The target is a DUF2203 domain-containing protein from Archangiaceae: MRYFGVDEANRVVPLLTRTFEKVRPWVSRAQELSKELEALKGQGKRDAFTETLQEQHARLLEQIRTELHPLQEMGIEVKTADGLVDFHALLGGRTVYLCWRYGETAVGHWHELDTGFAGRQRIEDPEAFTPTYLS

The starting design is an 86-residue minibinder: MDKYDEYFDKAEKIVEEAIKQQPDNEKIRRALEHLKAIRERRGKISKELLKAMLIVELEEAIDVFEKAGVNVDKDELRKIIEELRA

Here is the predicted structure of the unmutated complex.
């Protein structure tokens, strides 16, 4: 498990911004196709349209996965494909998340492992989140 | 003529030219089948779904043509995609 300091996470923000700027339109399209797939669920008969829809949806999901893969290799947890990410960090020896959402210019929030985005708090002291190994 | 009729006419013509160059290429033939299937549902599905499916299909067609090495007007397909994104 890779831990991030606040400065280290902030250096990634330009990459995150460009990545999700590219991926978000694909997510929107996948959501539109998924709505139609759900409406067709259980109708039984396959036709050329349904087959096209399924193939396109699968292709979109693969495209999204491929583009996000480098972030996962860096140890970044992508929570939603439209741009919510968490970084593991240490606060007083306790594992927490540094939190970033597409559109934010910096990593400015954190939350406990079990509270998620809704429970995130402003970072008051960035130096408090320095991994012992990286300090 | 509806703008989407123009898009489908142009796209189908380009795919048909690609089929002439590689008549045994299944992926190229399926691109035409996909376009026709999407077109037949116009007016029966939302405009947002129609737009999304057409963009996805044209992007796939360009990729297929590049990998197959067929000589067709891929830039015209890219132009349609850009107009749909606007």

The site is a mostly helical surface of the target. It offers the nonpolar side chains of Leu33, Phe49, Leu53 and Leu60, the polar Thr52 and Gln56, and charged residues including Arg29, Glu32, Glu55 and Arg59. The binder meets it mainly with helices 2 and 3 and the loop between them.

All structures and outcomes here are computational predictions, untested in the laboratory. Each variant makes one replacement in the reference, the best design so far, and only an improvement is carried forward.

## p.Val56Glu

Q: Val56, on binder helix 3, rests against the target's Gln56 and Leu60. What happens with an acidic side chain here?

A: Predicted binding is greatly reduced, and the model finds no reliable arrangement for the complex. A charge next to nonpolar Leu60 is probably costly. Valine stays.

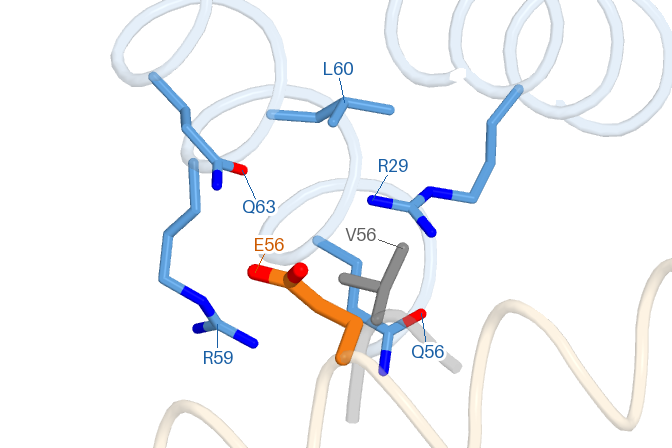
The p.Val56Glu replacement, with the old side chain in gray, the new one in orange, and target residues including Gln56, Arg59 and Leu60 in blue. Throughout, dashed lines are the polar contacts of just the one model drawn; a bond that most other predictions lack is treated as absent in the text.

## p.Met53Ile

Q: Met53, on binder helix 3, touches target Leu33, Phe49, Thr52, Leu53 and Gln56, with a backbone hydrogen bond to Gln56. How does isoleucine compare?

A: The variant is far less likely to bind, by the model, and its placement is uncertain. Isoleucine is also nonpolar, but it is shorter and branches near the backbone, so it may not follow methionine's path between these residues.

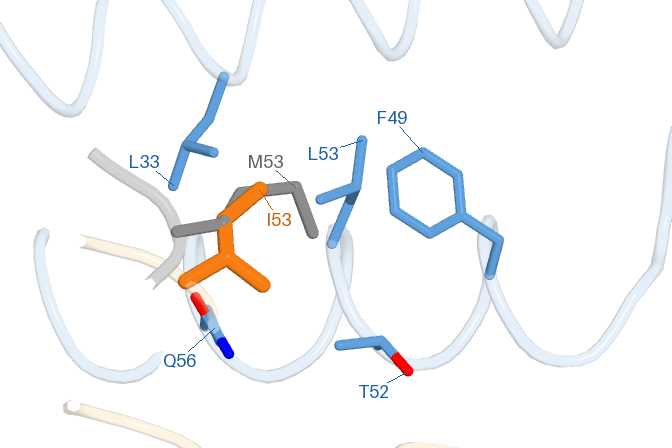
The p.Met53Ile replacement among target Leu33, Phe49, Thr52, Leu53 and Gln56.

## p.Ile45Trp

Q: Ile45, in the binder loop between helices 2 and 3, leans on target Phe49. What does tryptophan do here?

A: Predicted affinity decreases sharply, leaving no trustworthy contacts to inspect. Aromatic rings can pair well, but this one may be too bulky for the space beside Phe49.

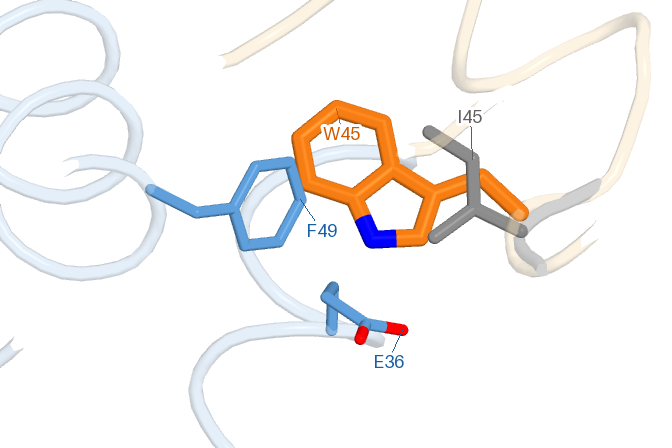
The p.Ile45Trp variant laid onto the reference pose, near target Glu36 and Phe49.

## p.Ile38Leu

Q: Ile38, on binder helix 2, sits against target Thr52. Does its isomer leucine behave differently?

A: Yes, predicted binding is much reduced, and the binder has no dependable position. Size and polarity hardly change, which suggests that the location of the branch matters.

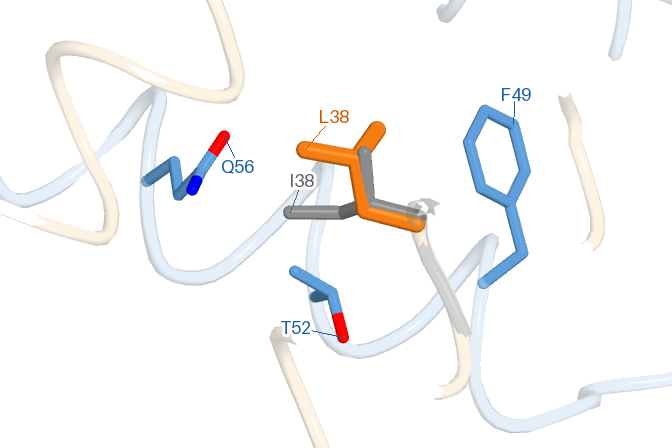
The p.Ile38Leu variant laid onto the reference pose, with target Phe49, Thr52 and Gln56.

## p.Met53Ala

Q: Binder Met53 reaches into the target patch around Leu33, Phe49 and Leu53. What follows from trimming it to alanine?

A: Predicted affinity decreases, though less than with isoleucine. Ala53 keeps only the backbone hydrogen bond to target Gln56. Binder Leu49 loses target Leu33, and binder Ala52 and Ile55 lose target Arg29. Meanwhile, binder His34 and Ile38 gain packing against target Glu55 and Phe49 respectively, and binder Arg41 forms a salt bridge with target Asp47. Contact seems to shift toward helix 2 without making up for the missing side chain.

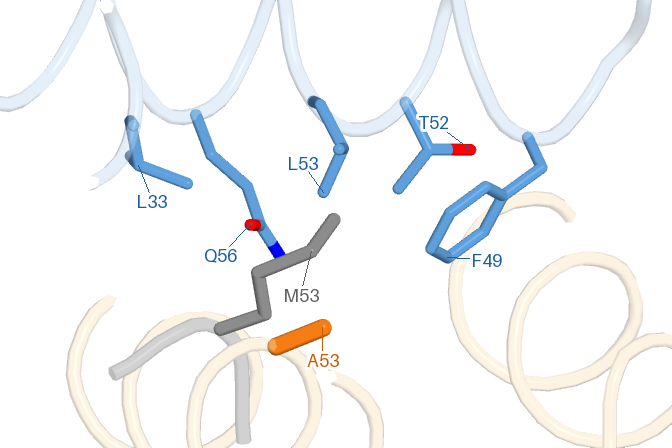
The p.Met53Ala replacement, with target residues including Leu33, Phe49 and Gln56.

## p.Val56Phe

Q: Binder Val56 presents a small nonpolar group to target Gln56 and Leu60. How does a phenyl ring fare?

A: By the model, this variant is much less likely to bind, and no convincing complex emerges. The ring probably needs more room than this position offers.

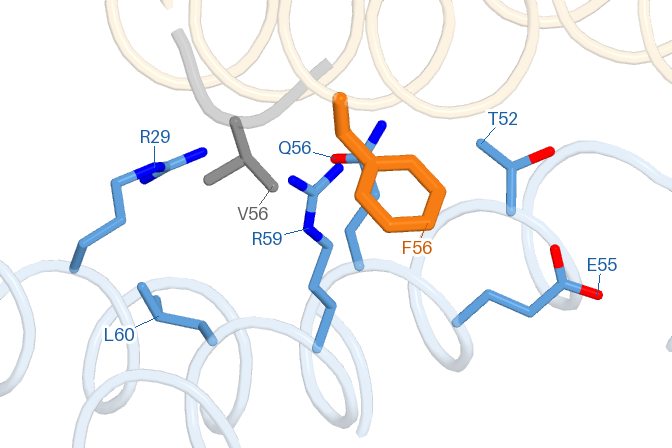
The p.Val56Phe replacement, with target residues including Arg29, Gln56 and Leu60.

## p.Ile45Glu

Q: The binder's loop residue Ile45 contacts target Phe49. What is the effect of glutamate?

A: Predicted binding is reduced. Glu45 still lies against Phe49, but binder Leu49 and Met53 both lose target Leu33. Elsewhere, binder His34 gains packing with target Glu55, binder Leu50 meets Phe49, and binder Glu57 hydrogen-bonds to target Gln56. A charged side chain is presumably a poorer neighbor for the ring than isoleucine, which stays.

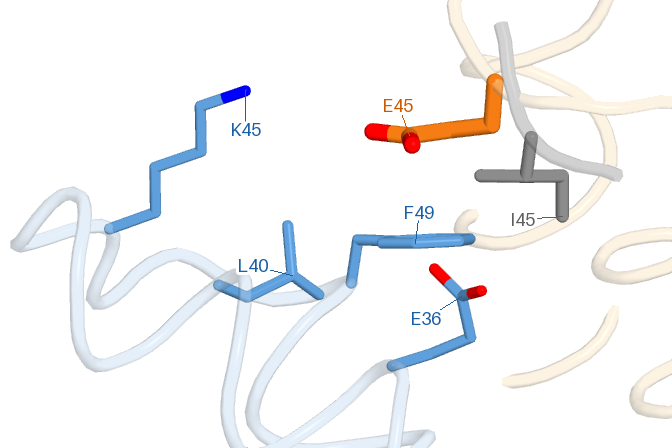
The p.Ile45Glu replacement near target Glu36, Leu40, Lys45 and Phe49.

## p.Val56Ile

Q: Binder Val56 lies against target Gln56 and Leu60. What difference does isoleucine's extra carbon make?

A: Predicted affinity decreases. Ile56 touches target Arg29, Leu33 and Gln56 but no longer Leu60, while binder Met53 loses Leu33 and binder Ile55 loses Arg29. Even this small addition appears to displace neighboring contacts.

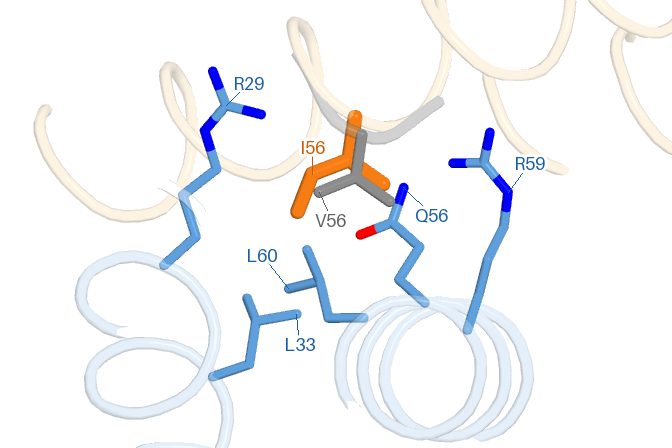
The p.Val56Ile replacement, with target Arg29, Leu33, Gln56, Arg59 and Leu60.

## p.Arg30Ile

Q: Arg30, on binder helix 2, forms a salt bridge with target Glu55. What happens when it becomes isoleucine?

A: Predicted binding is about unchanged, and the reference keeps arginine. Ile30 makes no lasting contact with the target, so the salt bridge seems to contribute little, as is common for ion pairs exposed to water.

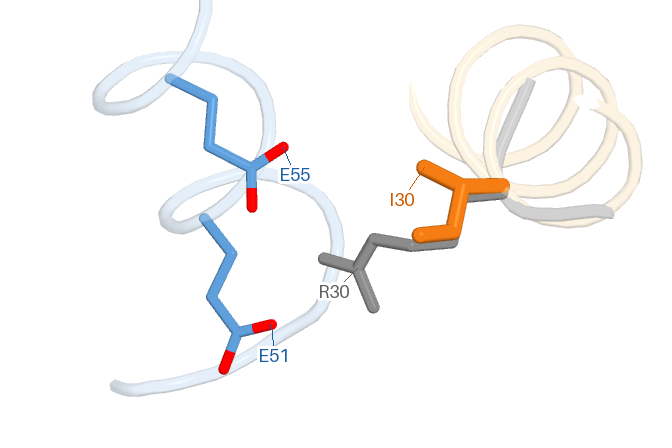
The p.Arg30Ile replacement, with target Glu51 and Glu55.

## p.Met53Gln

Q: Binder Met53 nestles among target residues including Leu33, Phe49 and Leu53. How does glutamine, of similar length, perform?

A: Predicted binding is strongly reduced, and the model cannot place the binder with confidence. Length alone seems insufficient, since an amide would shed water to enter largely nonpolar surroundings.

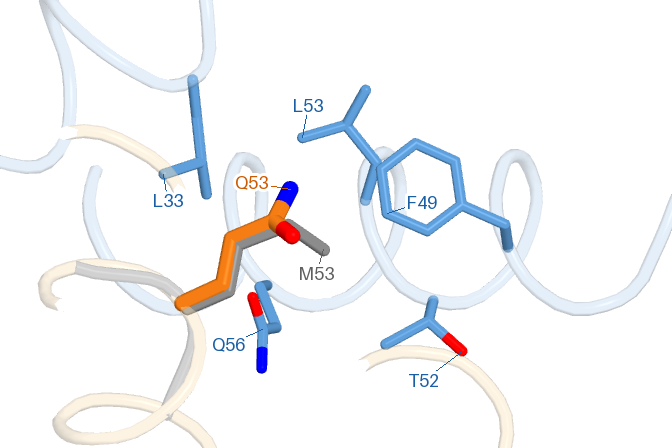
The p.Met53Gln variant laid onto the reference pose, with target residues including Leu33, Phe49 and Leu53.

## p.His34Leu

Q: His34, on binder helix 2, touches target Thr52 and hydrogen-bonds to target Glu55. What does leucine bring?

A: It brings a large decrease in predicted affinity, with no reliable bound structure. Leucine cannot make that hydrogen bond and also lacks the flat ring, and either difference could be responsible.

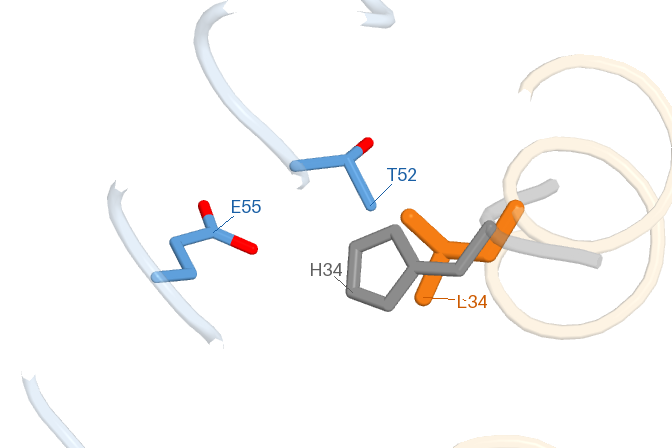
The p.His34Leu replacement beside target Thr52 and Glu55.

## p.Ile55Tyr

Q: Ile55, on binder helix 3, rests on target Arg29. How does tyrosine suit this partner?

A: The variant is less likely to bind, by the model. Tyr55 only grazes Arg29. Aromatic rings often stack on arginine, but the geometry here apparently favors the compact isoleucine.

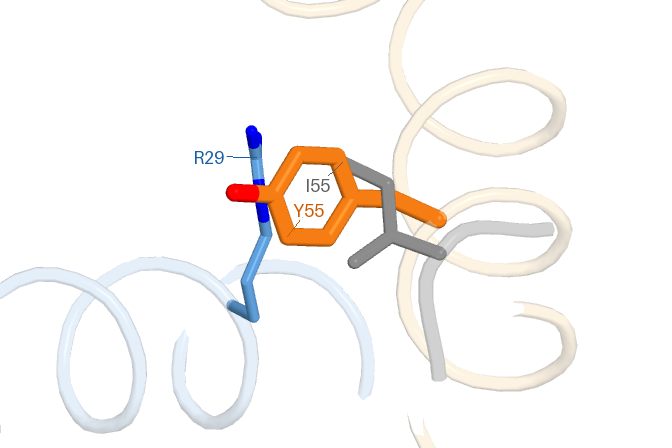
The p.Ile55Tyr replacement beside target Arg29.

## p.Met53Tyr

Q: The target partners of binder Met53 include Leu33, Leu53 and the aromatic Phe49. What if tyrosine takes its place?

A: Predicted affinity decreases steeply, and the complex is too uncertain to interpret. A rigid ring with a polar tip probably fits poorly. Together, the replacements here suggest a need for a long, flexible, nonpolar chain.

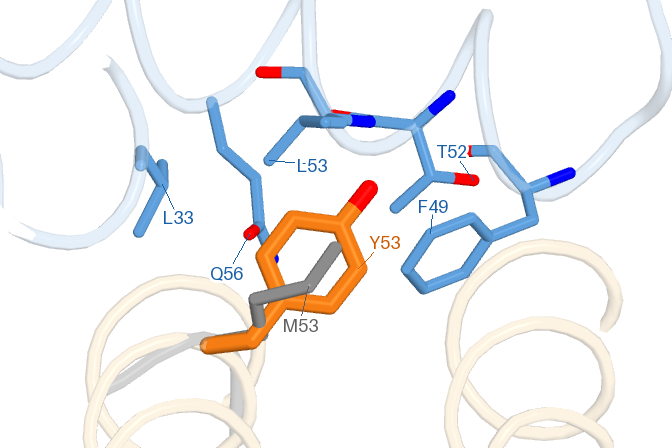
The p.Met53Tyr variant laid onto the reference pose, with target residues including Leu33, Phe49 and Leu53.

## p.Arg41Met

Q: Arg41, on binder helix 2, lies against target Phe49. How does uncharged methionine compare?

A: The model rates it far less likely to bind and settles on no dependable pose. Arginine's charged end may matter, perhaps by interacting with the Phe49 ring or nearby target Asp47. The starting design is still the reference.

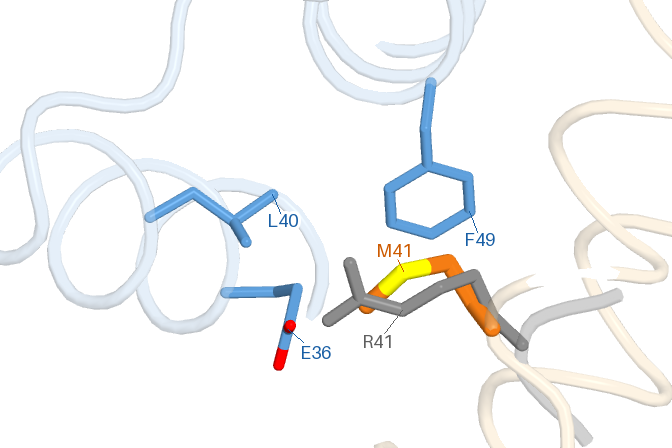
The p.Arg41Met replacement near target Glu36, Leu40 and Phe49.

## p.Asp5Glu

Q: Asp5, on binder helix 1, has no persistent contact with the target. Does lengthening it to glutamate matter?

A: Predicted binding is improved, and this variant becomes the reference. Glu5 has no persistent target partner either, so the contacts do not explain the result. Glutamate's greater preference for helices is one possible cause.

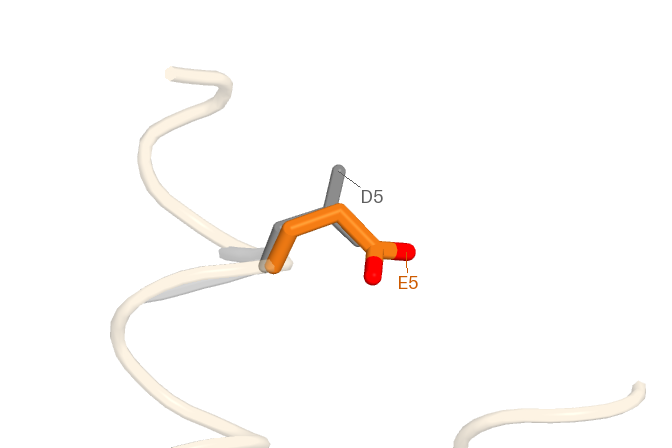
The p.Asp5Glu replacement, with no target residue near enough to be drawn.

## p.Glu48Lys

Q: Glu48, on binder helix 3, sits against target Glu32. What does lysine do there?

A: Predicted affinity increases, and Lys48 joins Glu5 in the reference. It keeps the contact with Glu32 and adds a salt bridge to it. Exchanging repulsion for attraction is the likely reason.

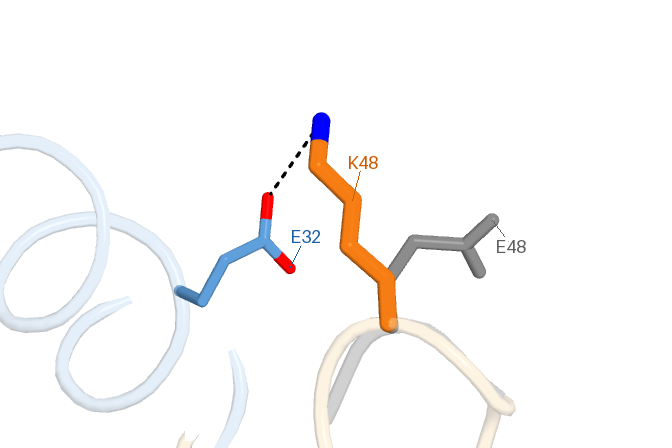
The p.Glu48Lys replacement beside target Glu32.

## p.Arg85Glu

Q: Arg85, on binder helix 4, lies close to target Arg29. What is the result with glutamate?

A: The variant is more likely to bind, by the model, and becomes the reference. Glu85 forms a salt bridge with Arg29, which probably helps by putting opposite charges where like charges were close together.

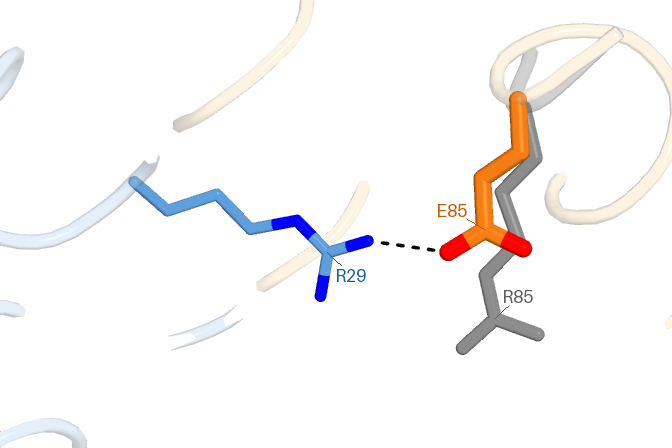
The p.Arg85Glu replacement beside target Arg29.

## The resulting design

The best design carries p.Asp5Glu + p.Glu48Lys + p.Arg85Glu: MDKYEEYFDKAEKIVEEAIKQQPDNEKIRRALEHLKAIRERRGKISKKLLKAMLIVELEEAIDVFEKAGVNVDKDELRKIIEELEA

Its predicted binding is greatly improved over the start, and its interface is modelled with confidence. Target Arg29 forms salt bridges with binder Glu59 and Glu85, and target Asp47 forms one with binder Arg41. Binder Lys48 still touches target Glu32, although their salt bridge does not appear in this structure.

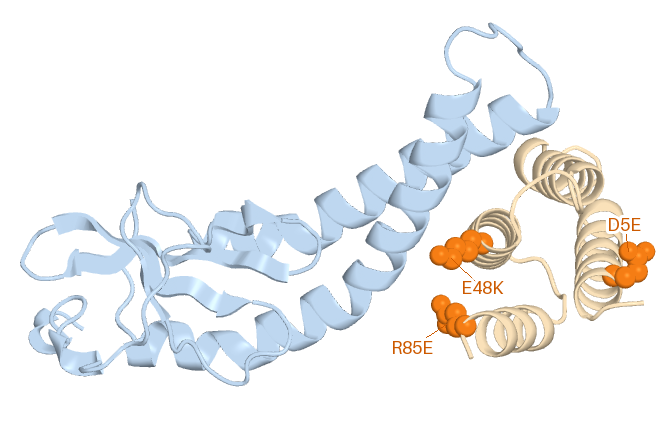
The whole final complex, with the target in pale blue, the binder in pale orange, and the side chains from p.Asp5Glu + p.Glu48Lys + p.Arg85Glu as orange spheres.

## What this target wants

The predictions favor a closely fitted center. Binder position 53 suits flexible, nonpolar methionine against target Leu33, Phe49 and Leu53, and position 56 suits small valine against target Gln56 and Leu60. Isoleucine is preferred at binder positions 38, 45 and 55, facing target Thr52, Phe49 and Arg29 respectively. Binder His34 and Arg41, which combine packing with polar interactions, both outperform the nonpolar replacements tried.

Around that center, the predictions favor complementary charges: positive at binder position 48 near target Glu32, and negative at 85 near target Arg29. The salt bridge from binder Arg30 appears dispensable, and glutamate is favored at binder position 5, away from the interface. The model argues against adding bulk or polarity to the nonpolar contacts, changing their branching, shortening Met53, or leaving like charges facing each other.